Nanobody substitutions against a Nocardioides N-acetyltransferase

The surface this nanobody covers on an N-acetyltransferase from Nocardioides is a stretch of beta strands and neighbouring loops, where charged side chains sit among hydrophobic and aromatic ones. All structures and binding effects described here come from computation, not from measurement.

The target sequence is: MSEQVDVELDEARQRFVVTVDGVRAGYAGYELDGAVATLAVTVVDPAFGGRGLATRLADAAFEHARTSGWSVVPACSFMAAHVDKHPELADLVAR

The starting nanobody is: QVQLVESGGGSVQAGGSLRLSCAASGNTISNYGVGWFRQAPGKEREGVAALTAGGDSTYYADSVKGRFTVSLDNAKNTVYLQMNSLKPEDTALYYCAADPDLRYVLSLKDYQYEYWGQGTQVTVSA

Backbone model:
């Protein structure tokens, strides 16, 4: 039986929020300047660690960036490493 | 859901001290990241101090560093802002704010906080 993992965008607080069975488990925060989104913070609650939740947050953020016409600054260490591992995201990275 | 009520504001002469309280109800405040903000007439609201969940870490705006101290009282479900060496430029409406996602992150950015009190006025006369 797998847990229900969901990621939702909270536009008012400028973060993607991951929940596990409805429990808040982490978020990825961004700062938007025009169409440039700086992903500066990625946090996963230690109680939910080791479940790939930071990757789920990154996937949601980059999918939203593609559909919204954003370019991304991967400003936190997790997001920078994520982009390094996924060359297909290079076209979304801001210069 | 958490409800926040600020108190402890008032009028004081420059050089004086005040302690603001942020009493929480409906949930345990130590599970939230907490921030203190202020807004002077005609100015943008600015972050003053931040506290991670459980009071483990704090951060202060440069303008108040060394004069203001934020603390947590778990037994009273209350966060305090001790304000010393007050200046006329500290005159503002002071707010506390809390957010369940900022448990491990210190933030002075008001848009990142979901829950807000209604504010308590601080007036510092020359």
């Amino acid at each position: 039986m797998s847990e229900q993992v969901d990621v939702e965008l909270d536009e008012a607080r400028q973060r993607f929020v991951v929940t596990v069975d409805g429990v808040r488990a982490g978020y990825a925060g961004y700062e938007l300047d025009g169409a440039v989104a700086t992903l500066a913070v990625t946090v996963v609650d230690p109680a939910f660690g080791g479940r790939g939740l930071a990757t789920r947050l990154a996937d949601a953020a980059f999918e939203h960036a593609r559909t919204s016409g954003w370019s991304v600054v991967p400003a936190c260490s997790f997001m920078a490493a994520h982009v390094d591992k996924h060359p297909e995201l290079a076209d979304l990275v801001a210069r | 859901q958490v409800q926040l009520v600020e108190s402890g504001g008032g009028s004081v002469q420059a050089g004086g001290s005040l302690r603001l309280s942020c009493a929480a109800s409906g949930n345990t405040i130590s599970n939230y990241g907490v921030g203190w903000f202020r807004q002077a007439p005609g100015k943008e609201r600015e972050g003053v101090a931040a506290l991670t969940a459980g009071g483990d870490s704090t951060y202060y705006a440069d303008s108040v560093k060394g004069r203001f101290t934020v603390s947590l009282d778990n037994a009273k479900n209350t966060v305090y802002l001790q304000m010393n060496s007050l200046k006329p430029e500290d005159t503002a409406l002071y707010y506390c704010a809390a957010d369940p996602d900022l448990r491990y992150v210190l933030s002075l950015k008001d848009y990142q906080y979901e829950y807000w009190g209604q504010g308590t006025q601080v007036t510092v006369s020359a």

Residues are numbered sequentially along each chain, not by an antibody scheme. The nanobody meets the target through its CDR3 loop, where every substitution below lies. Each step is compared with the reference, the best design so far, which is initially the starting nanobody.

Problem: What does Y to F at position 111 do?

Solution: Predicted affinity is essentially unchanged, and the reference stays. Both rings rest against target R13 and Q14, so the tyrosine hydroxyl seems to add little here.

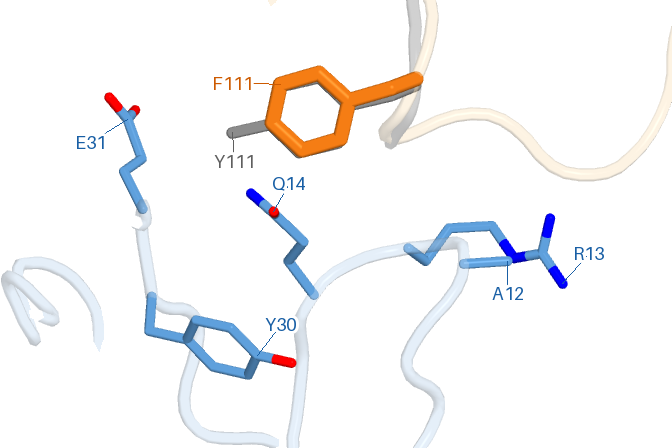
Y to F at position 111 near target R13 and Q14, with the old side chain gray, the new one orange and target residues blue. In every panel, a dashed line is a polar contact in that particular model; some don't hold up in repeat predictions, and the text doesn't count them.

Problem: How does R to A at position 103 fare?

Solution: It ranks far worse. The arginine forms a salt bridge with target D45, which alanine cannot make. The variant has no reliable modelled placement, so the lost charge pair is a likely cause rather than a demonstrated one.

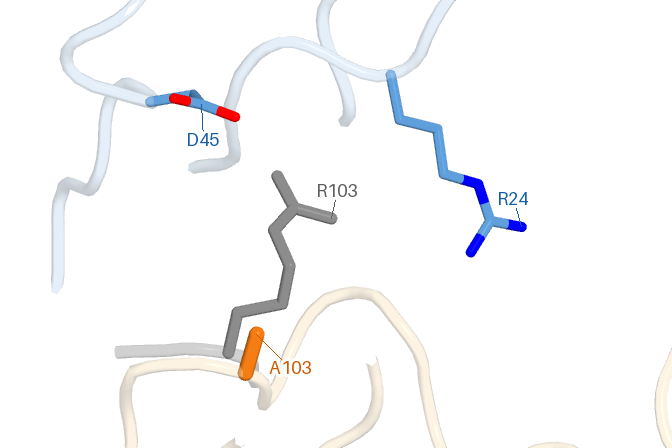
R to A at position 103, with target R24 and D45.

Problem: What follows from K to N at position 109?

Solution: The variant is expected to be a weaker binder. Lysine pairs with target E31, and the shorter, neutral asparagine presumably cannot replace that attraction, though its position is uncertain.

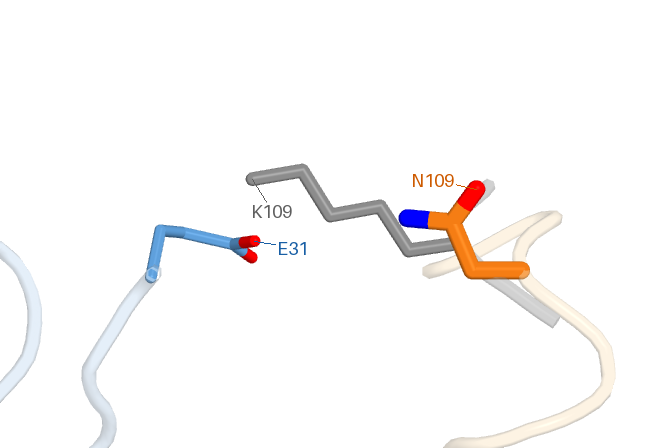
K to N at position 109, with target E31.

Problem: What about V to R at position 105?

Solution: Predicted affinity falls. The valine only grazes target Y27 and V43. A long, charged side chain may suit these largely nonpolar neighbours poorly, but no dependable structure emerges to confirm it.

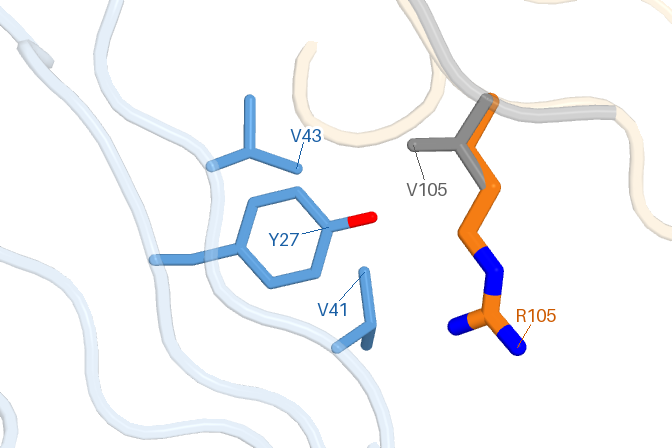
V to R at position 105, with target Y27, V41 and V43.

Problem: What is the effect of D to F at position 99?

Solution: The design comes out far behind in the prediction, with its binding arrangement unresolved. The aspartate makes a salt bridge with target R15, on a strand, and an uncharged ring cannot supply that pairing.

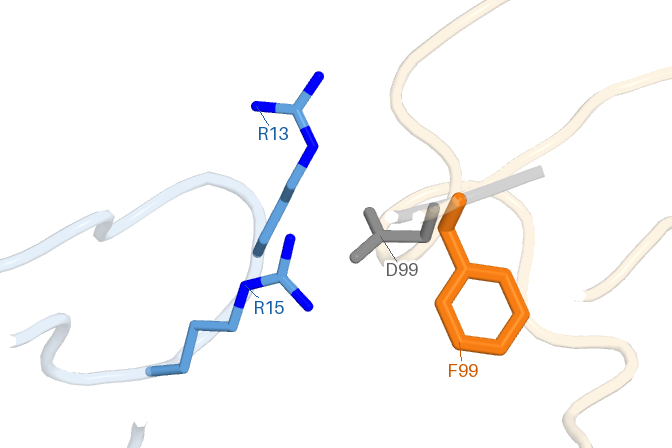
D to F at position 99, with target R13 and R15.

Problem: How do R to L at position 103 and V to W at position 105 fare together?

Solution: The pair is predicted to bind more weakly. Leucine gives up the bridge to target D45, while tryptophan adds bulk where valine lightly meets target Y27 and V43. The complex is too uncertain to say what either contributes.

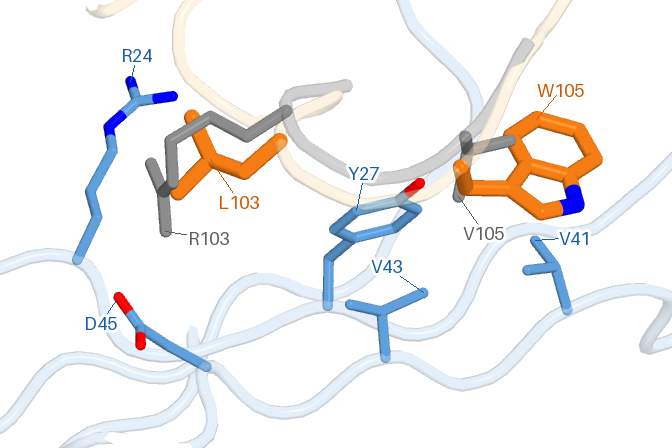
R to L at position 103 and V to W at position 105, with target D45, Y27 and V43.

Problem: What about D to F at position 101 with V to P at position 105?

Solution: This combination ranks worse and has no trustworthy structure. The aspartate lies against target R15 and Y27 and forms salt bridges with R15 and R24. Phenylalanine removes the charge, while proline constrains the loop's backbone, and either could be responsible.

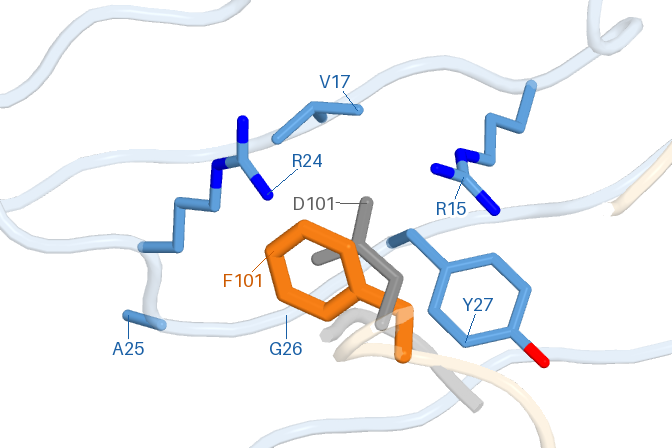
D to F at position 101, with target R15, V17, R24 and Y27.

Problem: What does D to W at position 101 do?

Solution: The variant is predicted to bind more tightly and becomes the reference. The aspartate's salt bridges go, but tryptophan lies across target R15, V17, R24, G26 and Y27. Arginines offer flat faces and hydrocarbon stems as well as charge, and covering these strands with a broad ring apparently outweighs the lost pairing.

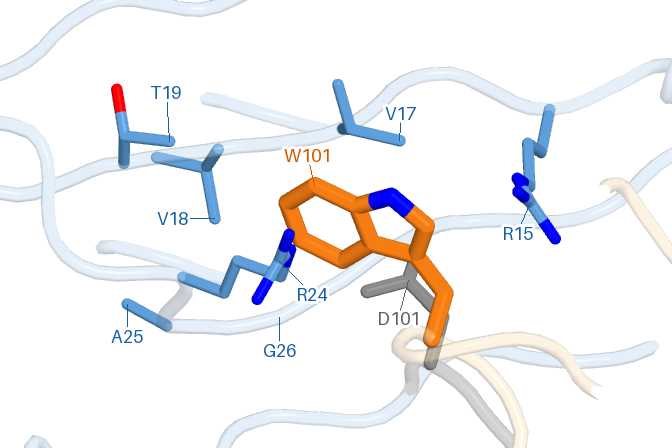
D to W at position 101, with target R15, V17, R24 and G26.

Problem: How does L to H at position 102 compare?

Solution: It ranks far worse. The leucine merely brushes target R15 and Y27, and the variant cannot be placed with confidence. Those faint contacts do not explain so large an effect.

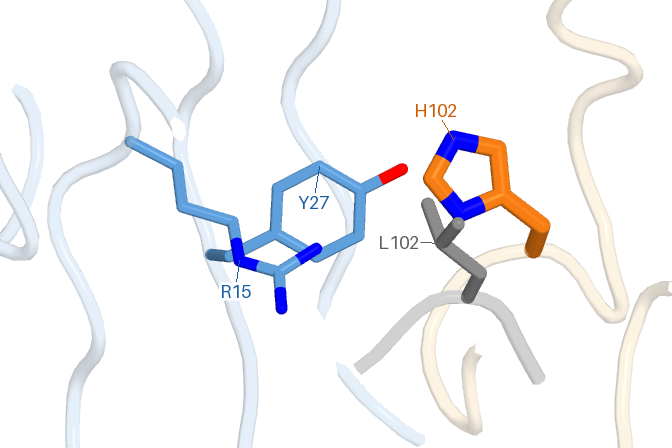
L to H at position 102, with target R15 and Y27.

Problem: What happens with D to E at position 99?

Solution: Predicted affinity falls sharply, and the binding arrangement becomes uncertain. Glutamate keeps the charge but is one carbon longer. Since phenylalanine also fares badly, the bridge to target R15 probably depends on both the charge and the reach of aspartate.

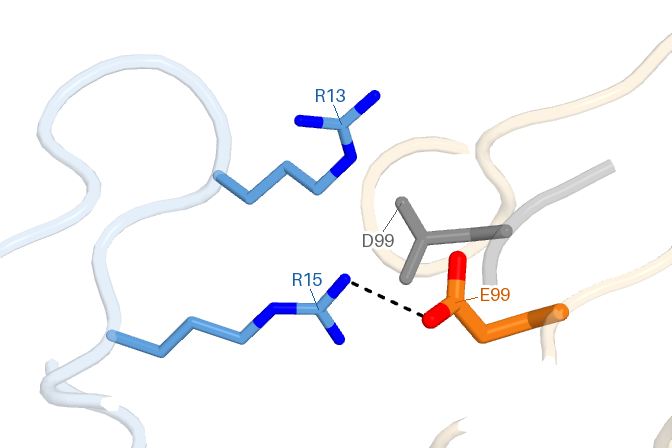
D to E at position 99, with target R13 and R15.

Problem: What comes of Y to W at position 104?

Solution: This design is expected to be a much stronger binder and is the new reference. Tyrosine rests on target D45 and P46, whereas tryptophan keeps D45 and spreads over A25, G26, Y27 and V43. The small A25 and G26 plausibly leave the strand open to a wide, flat ring. The binder's W101 also gains contact with target T19, and its V105 settles against target V43.

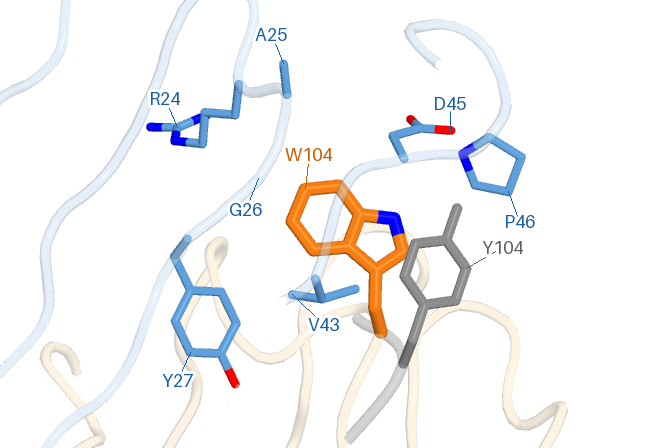
Y to W at position 104, with target A25, G26, Y27, V43 and D45.

Problem: How do L to P at position 106 and Y to F at position 111 do together?

Solution: They come out ahead in the prediction, and both pass into the reference. Neither leucine nor proline at 106 keeps a steady hold on the target. The ring at 111 trades target R13 for E31 while keeping Q14, and the binder's V105 loses contact with target Y27. Proline may help shape the loop, but it is not tested alone, and the earlier neutral result at 111 comes from a different reference.

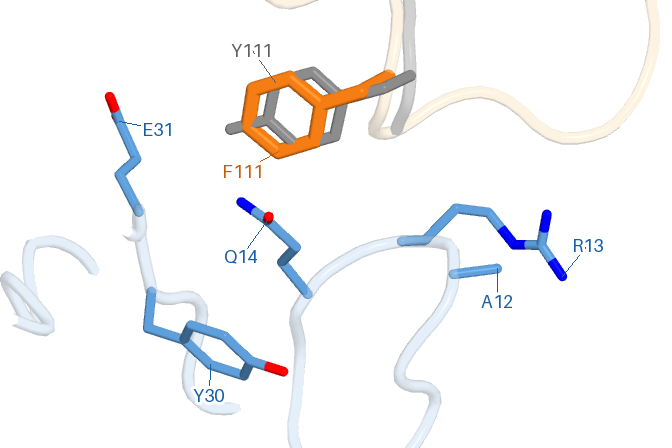
Y to F at position 111, with target R13, Q14 and E31.

Problem: What about L to K at position 102 with F to L at position 111?

Solution: The pair ranks far worse and yields no reliable arrangement. Lysine brings positive charge to a position near target R15, and leucine removes the ring lying on target Q14 and E31. This step cannot separate the two effects.

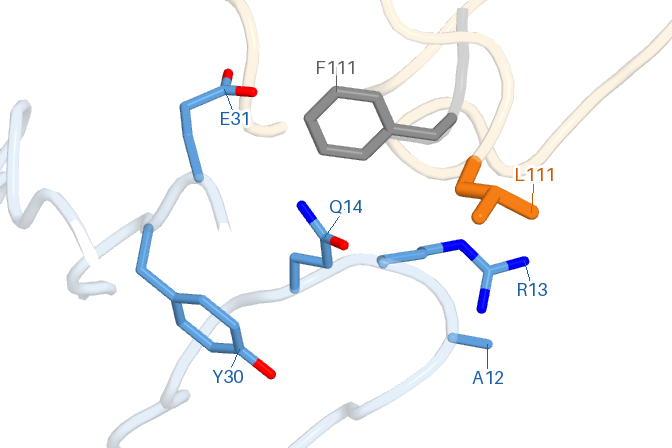
F to L at position 111, with target Q14 and E31.

Problem: What does L to G at position 102 do?

Solution: It is predicted to bind more weakly. Glycine loses the leucine's light touch on target R15 and Y27. The binder's W101 also slips off R15, and its Q112 swaps a backbone hydrogen bond to that arginine for another hydrogen bond and some packing. With histidine and lysine also in losing designs, leucine may help hold its neighbours in place.

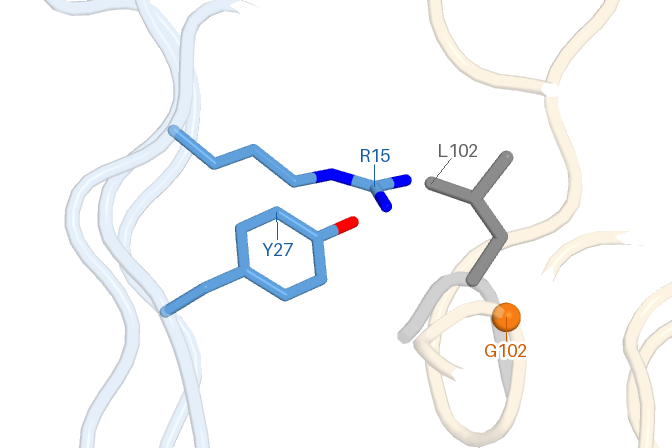
L to G at position 102, with target R15 and Y27.

Problem: How do W to D at position 101 and F to H at position 111 fare?

Solution: Predicted affinity drops steeply. Aspartate restores the salt bridges to target R15 and R24 but loses contact with V18, T19 and G26. Histidine hydrogen bonds to target Q14 and E31, and the binder's Q112 also bonds to E31. These polar contacts apparently do not repay the lost packing, which fits the earlier result at 101, though histidine's share is unknown.

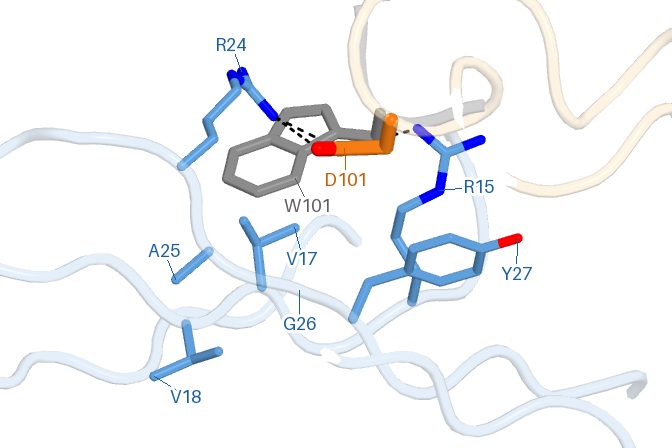
W to D at position 101, with target R15, V18, R24 and G26.

Problem: What is the effect of Y to L at position 113?

Solution: The variant comes out far behind in the prediction and has no dependable placement. Tyrosine hardly reaches target R13, so direct contact does not account for the loss. It may instead support the loop's own structure.

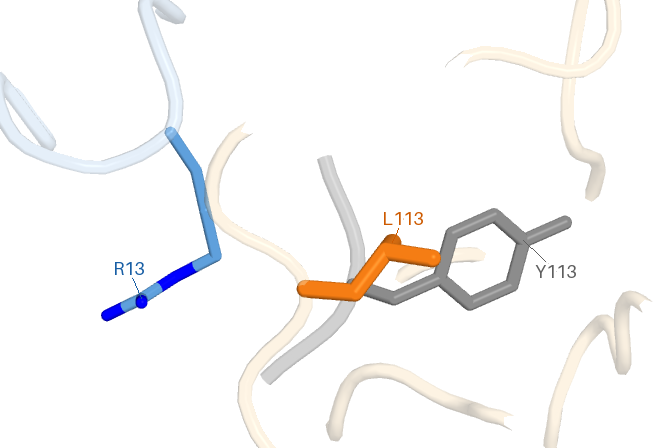
Y to L at position 113, laid onto the earlier design's pose, with target R13.

Problem: And Y to W at position 113?

Solution: It is expected to be a weaker binder. Tryptophan, like tyrosine, only skims target R13, but contacts shift elsewhere. The binder's L102 packs against target Y27, its V105 gains a backbone hydrogen bond to Y27 and contact with V41, and its W101 leaves T19. The milder loss than with leucine suggests that a ring helps here, with tyrosine fitting best.

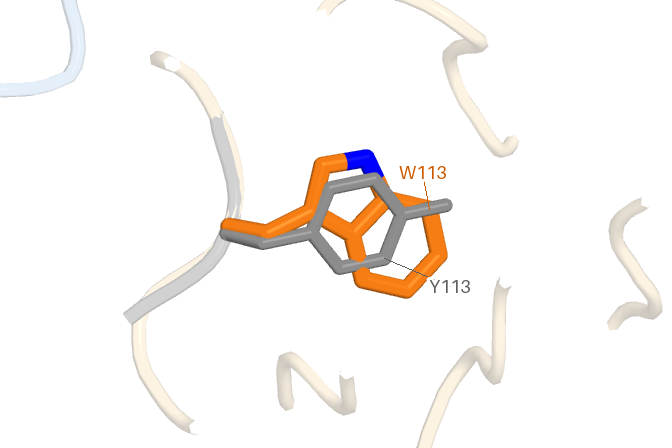
Y to W at position 113, with no target residue close enough to be drawn.

Problem: What does F to L at position 111 do on its own?

Solution: It ranks worse. Leucine keeps target Q14 but loses E31, suggesting that a flat ring spans them better. The loss is smaller than when lysine at 102 accompanies it, so that lysine probably does harm of its own.

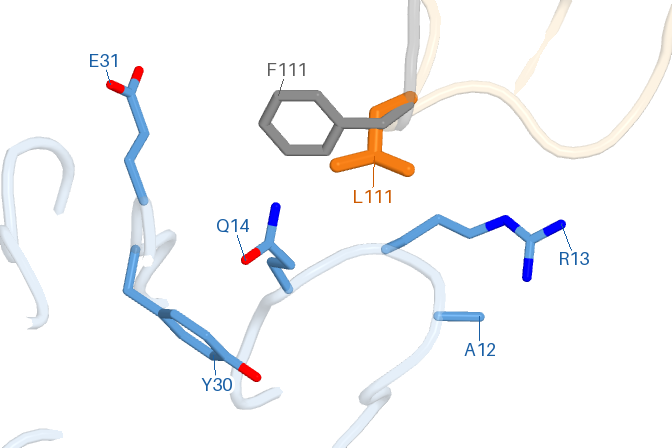
F to L at position 111, with target Q14 and E31.

The best design overall carries D to W at position 101, Y to W at position 104, L to P at position 106 and Y to F at position 111. It ranks far better than the start, and its interface is predicted with confidence.

Its sequence is: QVQLVESGGGSVQAGGSLRLSCAASGNTISNYGVGWFRQAPGKEREGVAALTAGGDSTYYADSVKGRFTVSLDNAKNTVYLQMNSLKPEDTALYYCAADPWLRWVPSLKDFQYEYWGQGTQVTVSA

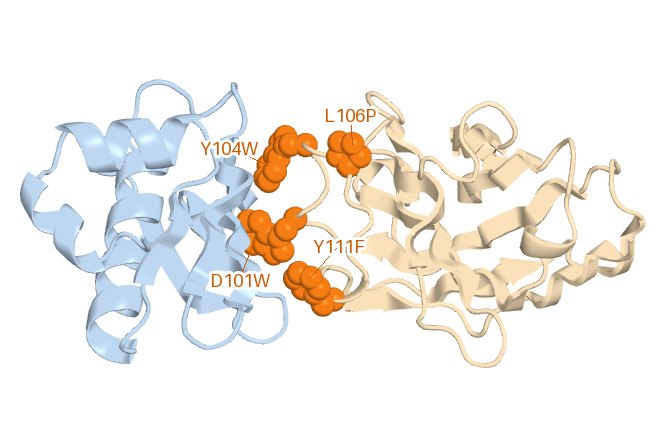
The whole final complex, with the target pale blue, the binder pale orange and side chains that differ from the start as orange spheres.

For this target, the predictions favor broad aromatic packing across the strands, with charge pairs around it. Tryptophan at binder position 101 covers target R15, V17 to T19, R24, G26 and Y27, while tryptophan at 104 covers R24 to Y27, V43 and D45. Position 111 suits phenylalanine against target Q14 and E31. The binder's D99 pairs with target R15 and its K109 with E31. Its P100, V105 and E114 add packing, and Q112 contributes a backbone hydrogen bond.

The predictions also favor keeping the binder's L102 and Y113, despite their faint contacts, and R103, although its bridge to target D45 is not among the final contacts. They argue against lengthening or neutralizing D99, removing the charge at 109, placing arginine at 105, or trading the large ring at 101 for salt bridges.